# Editing a nanobody against PurS

Target, bacterial phosphoribosylformylglycinamidine synthase subunit PurS: MQFACEIIISPRSDILDPEGDAIGRSLARLNFSGASEVRVGKYMTLQVEADSAEQARERVGEMCKALLVNPITEDYEVSVNQL

Starting nanobody: QVQLVESGGGLVQAGDSLRLSCAASGRTSIIRAMAWFRQAPGKEREFVAAISWHGRFPYYADSVRGRFTISKDNAKNTVNLRMNSLKSEDTAIYYCAAALRLLGDDYYKEDLYNYWGQGTQVTVSS

The site centred on the target's E74–S79 strand, flanked by strand residues E6 and I8, loop residues R12, S13 and P71, and a helix bearing R57 and K65. Numbering is sequential along each chain and follows no antibody scheme. All structures and binding outcomes here were computed, not measured.

## R101F and L103N

With R101F and L103N, the nanobody was predicted to bind less strongly than the start. In CDR3, R101 had formed a salt bridge with the target's D75 and hydrogen bonds to the backbone of P71 and E74, which phenylalanine cannot supply. L103 had rested on target Y76. The mutant found no reliable placement.

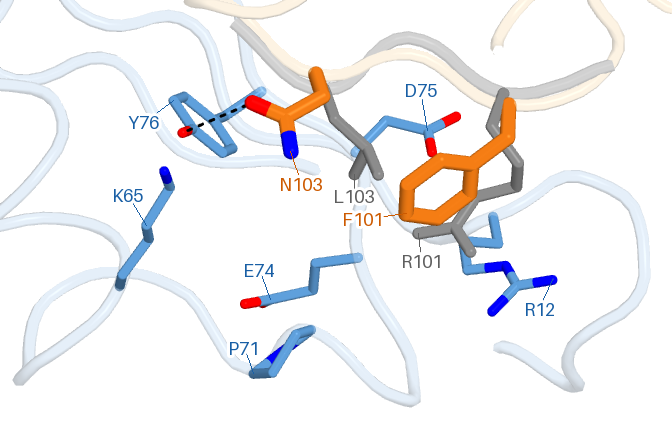
R101F and L103N near target D75 and Y76, with old side chains gray, new ones orange and target residues blue. These views use one predicted model apiece and draw its polar contacts as dashes; only those that persist from model to model count as bonds in the text.

## R32L, S52K and F57T

Following R32L, S52K and F57T, predicted binding was worse, with no dependable pose. CDR1's R32 had touched target S13. In CDR2, S52 had hydrogen-bonded to target E77, while F57 covered I8 and E77–S79, a patch threonine was probably too small to span.

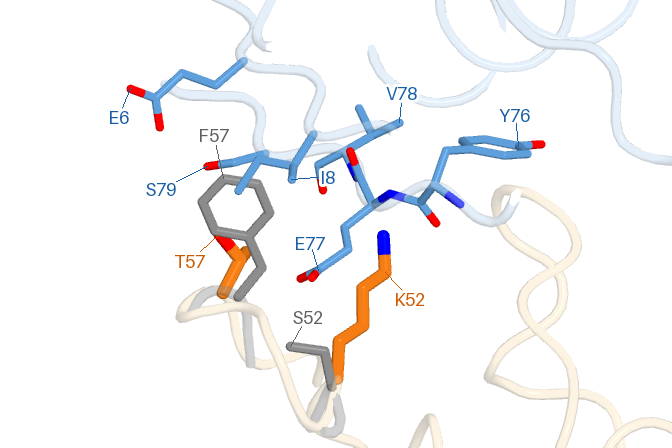
F57T and S52K, laid onto the earlier pose, near target I8 and E77.

## L103K and D105N

The L103K, D105N mutant was expected to bind about as tightly as the running best. K103 only grazed target Y76. N105 gave up the salt bridge to target K65 but hydrogen-bonded to the backbone of target R57, perhaps in compensation. The starting design was retained.

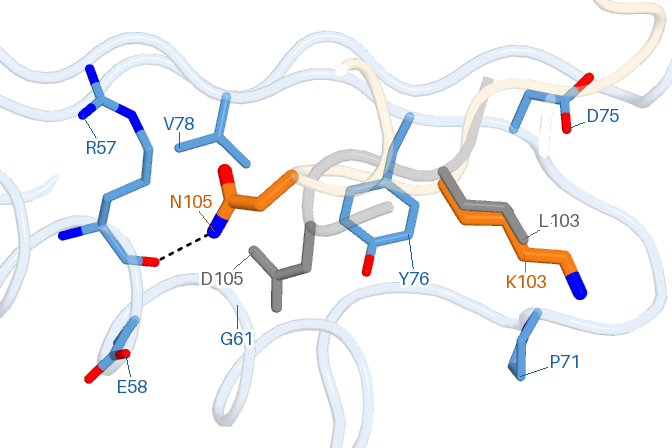
D105N and L103K near target R57 and Y76.

## S52N and R101N

Edited by S52N and R101N, the binder was predicted to hold less strongly. Its pose was uncertain. Asparagine is bulkier than the serine beside target E77, and lacks arginine's reach and charge for target D75.

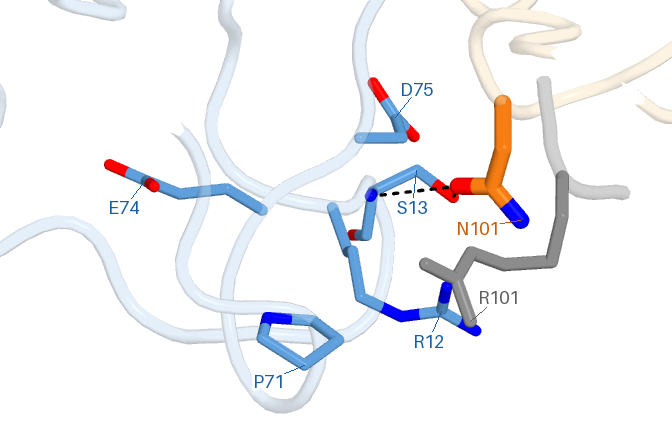
R101N near target P71, E74 and D75.

## R32Q and R101S

After R32Q and R101S, modelled binding was worse, again without a trustworthy pose. Both edits removed positive charge near an acidic strand, and serine probably could not reach R101's backbone partners on the target.

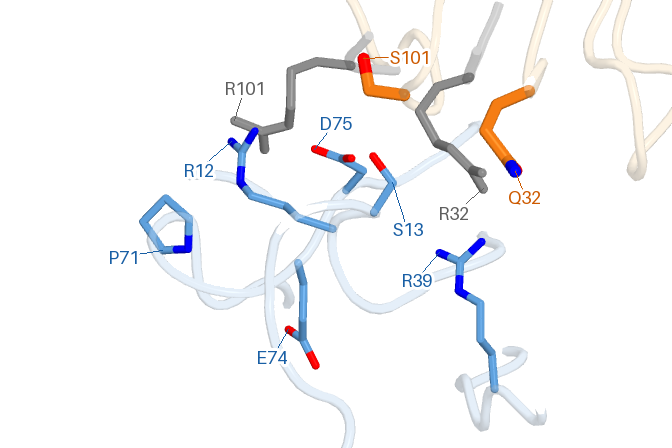
R101S and R32Q near target S13 and D75.

## F57M, R101K and G104D

The F57M, R101K, G104D mutant was predicted to bind less tightly, and did not dock convincingly. Lysine kept the charge but lacked arginine's forked hydrogen-bonding head. Methionine removed the ring over target I8, and aspartate may have crowded G104's backbone pairing with target Y76.

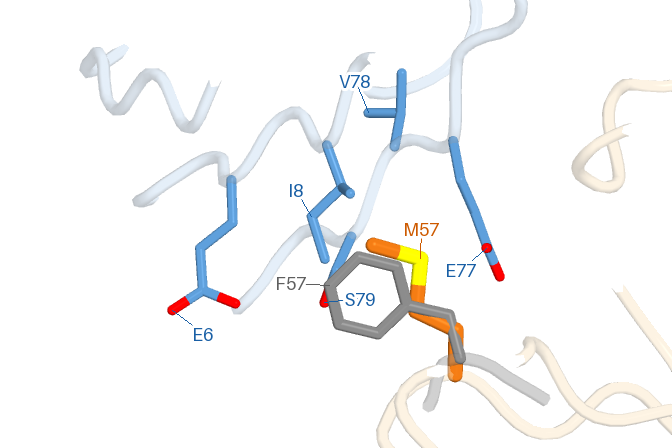
F57M near target I8, E77 and S79.

## L103F and D106E

With L103F and D106E, the nanobody was predicted to bind more strongly. F103 still lay against target Y76, now with an aromatic face. D106 had lacked a steady partner, whereas the longer E106 formed a salt bridge with target K65. The binder's R32 and D105 also gained hydrogen bonds to target S10 and Y76, respectively. This mutant became the running best.

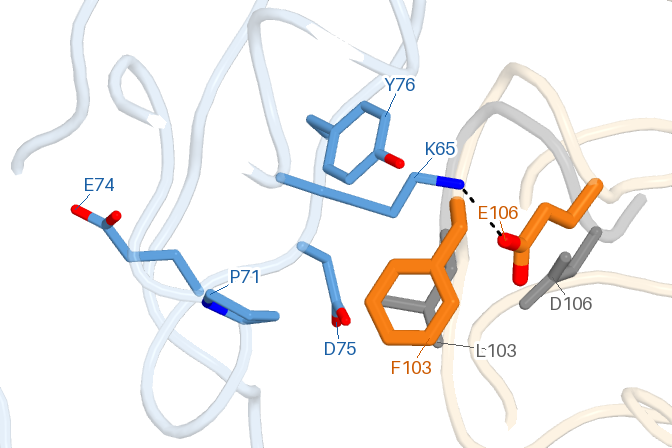
L103F and D106E near target K65 and Y76.

## I30W, S52R and F103Y

Following I30W, S52R and F103Y, predicted binding was far worse, and no clear pose emerged. I30 had only brushed target S13, but S52 sat against E77, where arginine may have been too large despite its complementary charge. The added hydroxyl near target Y76 could not be judged separately.

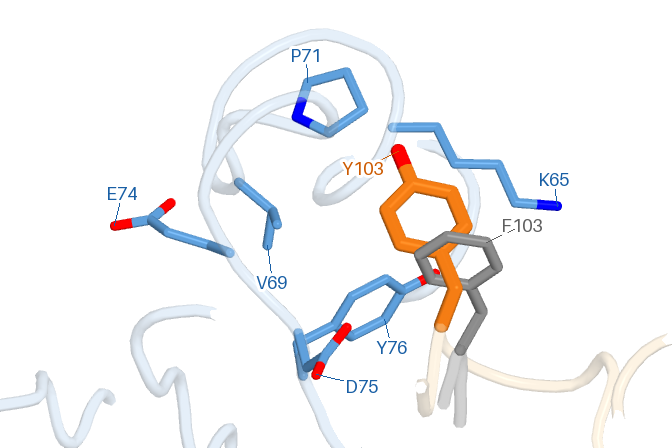
F103Y near target P71 and Y76.

## I30E, Y59L and L102F

The I30E, Y59L, L102F mutant was expected to bind far more tightly. E30 made a backbone hydrogen bond to target S13, and R32 shifted from target S10 to P11–S13. L59 skimmed target R57 but lost tyrosine's faint contacts with E77 and V78. F102 kept leucine's backbone bonds to target D75 and Y76 and its packing on E77. These modest changes did not fully explain the gain. All three edits were carried forward.

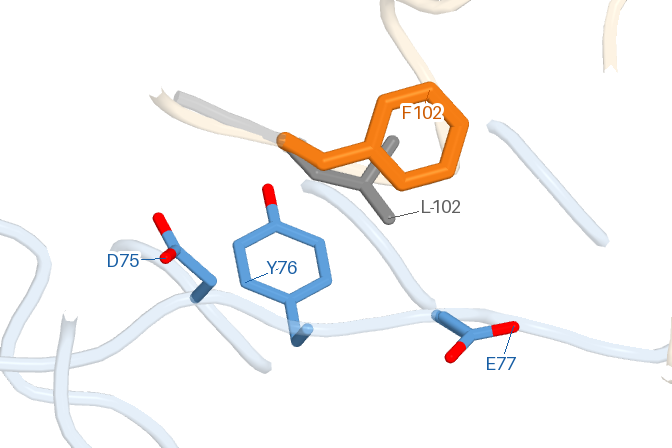
L102F near target D75, Y76 and E77.

## R101I, F102G and D105E

Edited by R101I, F102G and D105E, the binder was predicted to hold far less strongly, with no settled pose. Isoleucine could not pair with target D75, and glycine removed the ring on E77. Even glutamate may have disturbed D105's fit among target R57, G61, K65 and Y76.

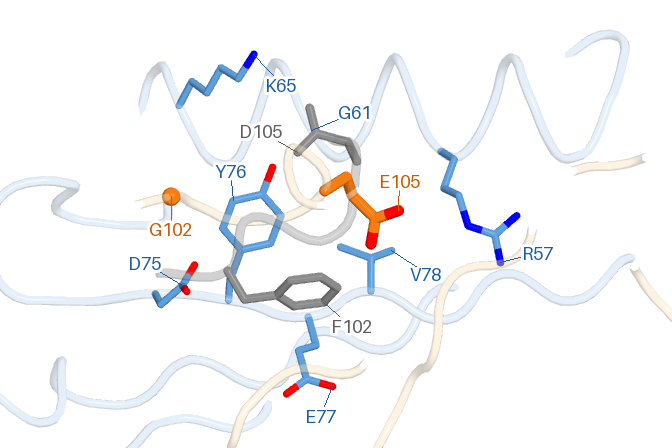
D105E and F102G near target K65 and E77.

## L59M, R101G and D105T

After L59M, R101G and D105T, modelled binding was far worse and the placement unreliable. L59 had contributed little direct contact, so the likelier causes were the loss of R101's polar network and D105's salt bridge to target K65.

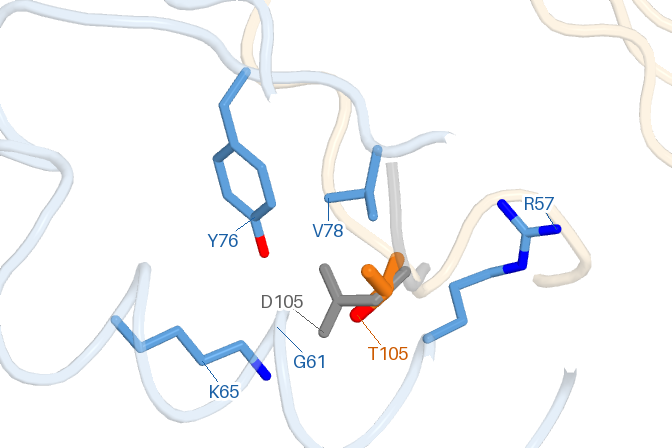
D105T near target R57, K65 and Y76.

## F57S and Y107I

The F57S, Y107I mutant was predicted to bind far less tightly, and lacked a credible pose. The binder's F57 had covered target I8 and E77–S79, while Y107 leaned on the target's R57. Losing these broad rings plausibly loosened both sides of the interface.

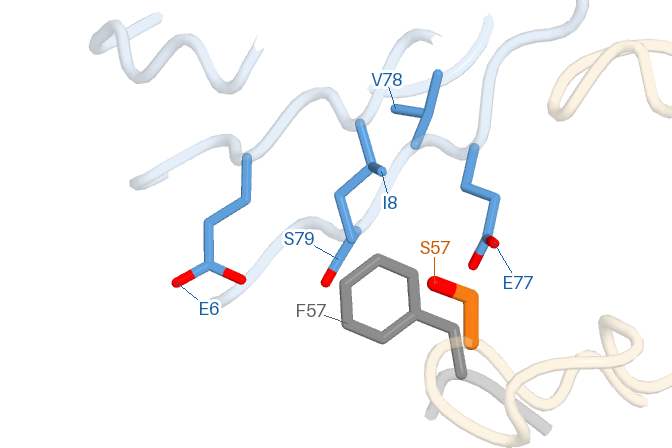
F57S near target I8, V78 and S79.

## R56W and Y107K

With R56W and Y107K, the nanobody was predicted to bind far less strongly. No pose was secure. Tryptophan put a bulky ring where R56 had paired with target E6 and touched I8, while lysine may have been repelled by target R57.

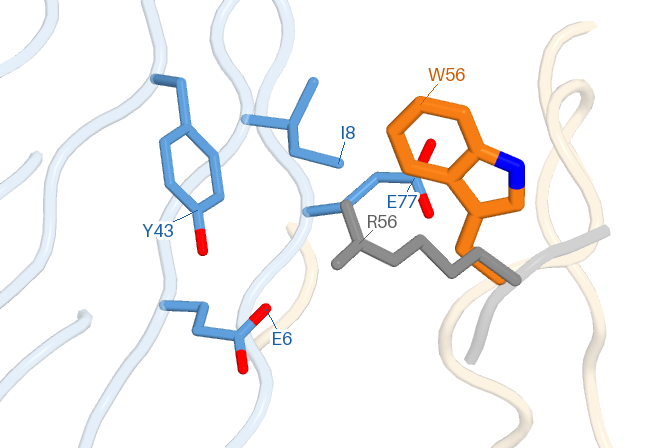
R56W near target E6 and I8.

## W53H and D105Y

Following W53H and D105Y, predicted binding was far worse, without a firm placement. Histidine offered less surface than W53, which had rested on target S10 and E77. Tyrosine removed the charge facing target K65 and may have crowded the helix.

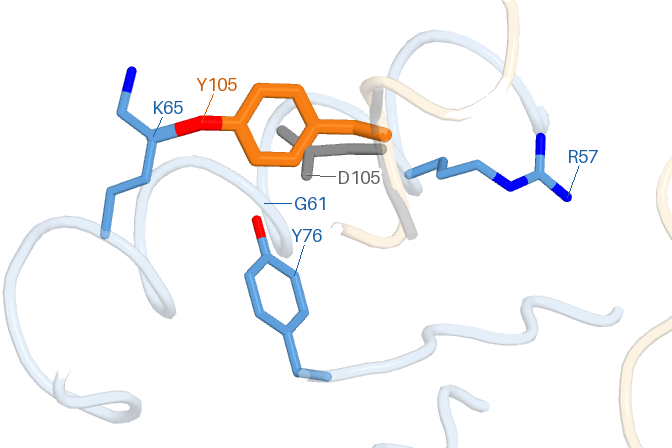
D105Y near target G61, K65 and Y76.

## G104L and D105G

The G104L, D105G mutant was expected to bind far less tightly, and its pose was unresolved. Leucine may have obstructed the close backbone approach to target Y76, while glycine erased D105's side-chain bonds to K65 and Y76.

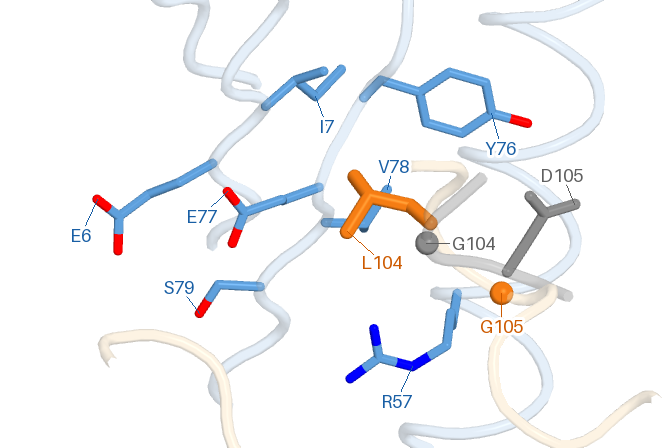
D105G and G104L, laid onto the earlier pose, near target R57 and Y76.

## L59Y and F103L

Edited by L59Y and F103L, the binder was predicted to hold far less strongly. Both edits restored starting residues. Y59 gained a hydrogen bond to the backbone of target V78, but L103 touched only Y76, where F103 had also reached P71. The binder's D105 stopped packing against Y76, and its D62 approached the like-charged target E54. At least one of L59 and F103 therefore seemed important.

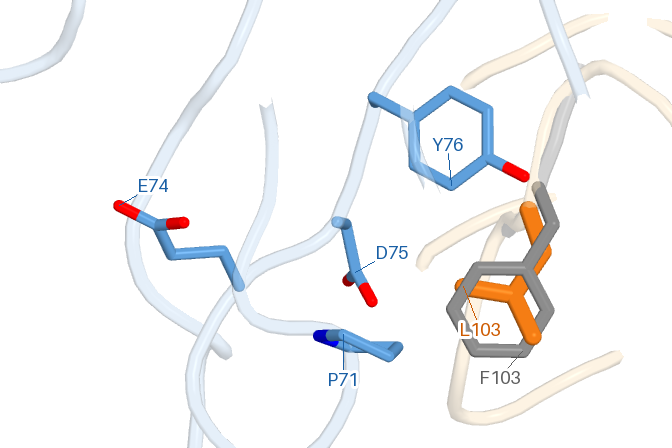
F103L near target P71 and Y76.

## E30Q and R56N

After E30Q and R56N, predicted binding was far better. Q30 rested on target S13 without the earlier backbone bond. N56 surrendered the salt bridge to target E6 and only grazed E77, yet the binder's H54 and G55 gained backbone hydrogen bonds to E77. CDR2 may have settled differently against the strand, since W53 also lost its packing on E77. Both edits were kept, though neither was tested alone.

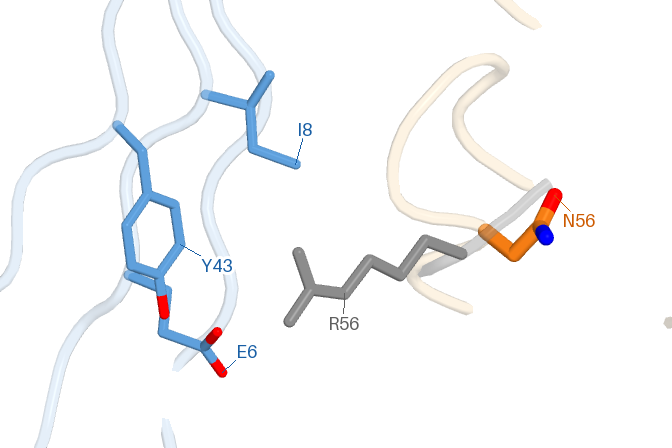
R56N near target E6 and I8.

## The best design

The E30Q, R56N mutant was the overall best, with a confidently modelled interface and far stronger predicted binding than the start. Its net edits were I30Q, R56N, Y59L, L102F, L103F and D106E.

Final sequence: QVQLVESGGGLVQAGDSLRLSCAASGRTSQIRAMAWFRQAPGKEREFVAAISWHGNFPLYADSVRGRFTISKDNAKNTVNLRMNSLKSEDTAIYYCAAALRFFGDEYYKEDLYNYWGQGTQVTVSS

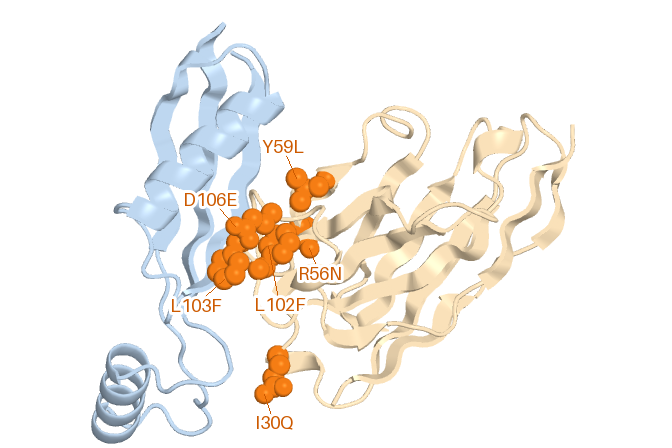
The final complex, with the target pale blue, the binder pale orange and side chains differing from the start as orange spheres.

## What the predictions favored

The predictions favored a CDR3 whose backbone paired with the target's D75 and Y76. Arginine at binder position 101 served D75 and the nearby backbone, despite the like-charged target R12. Phenylalanines at 102 and 103 covered target E77, Y76 and P71, and glycine at 104 allowed a close approach. Acidic side chains at 105 and 106 met target K65, although asparagine at 105 was tolerated in one early mutant. Tyrosine at 107 lay against target E54 and R57.

In CDR2, they favored a small serine at 52 and backbone donors at 54 and 55 around target E77, with phenylalanine at 57 over target I8. The salt bridge to target E6 was dispensable. In CDR1, R32 ended up paired with target D75.

The edits to avoid were replacing R101, enlarging S52 or G104, and removing the rings at 57 or 107. Every mutant carrying one lost predicted binding, but each carried other edits too, so these preferences remained inferences.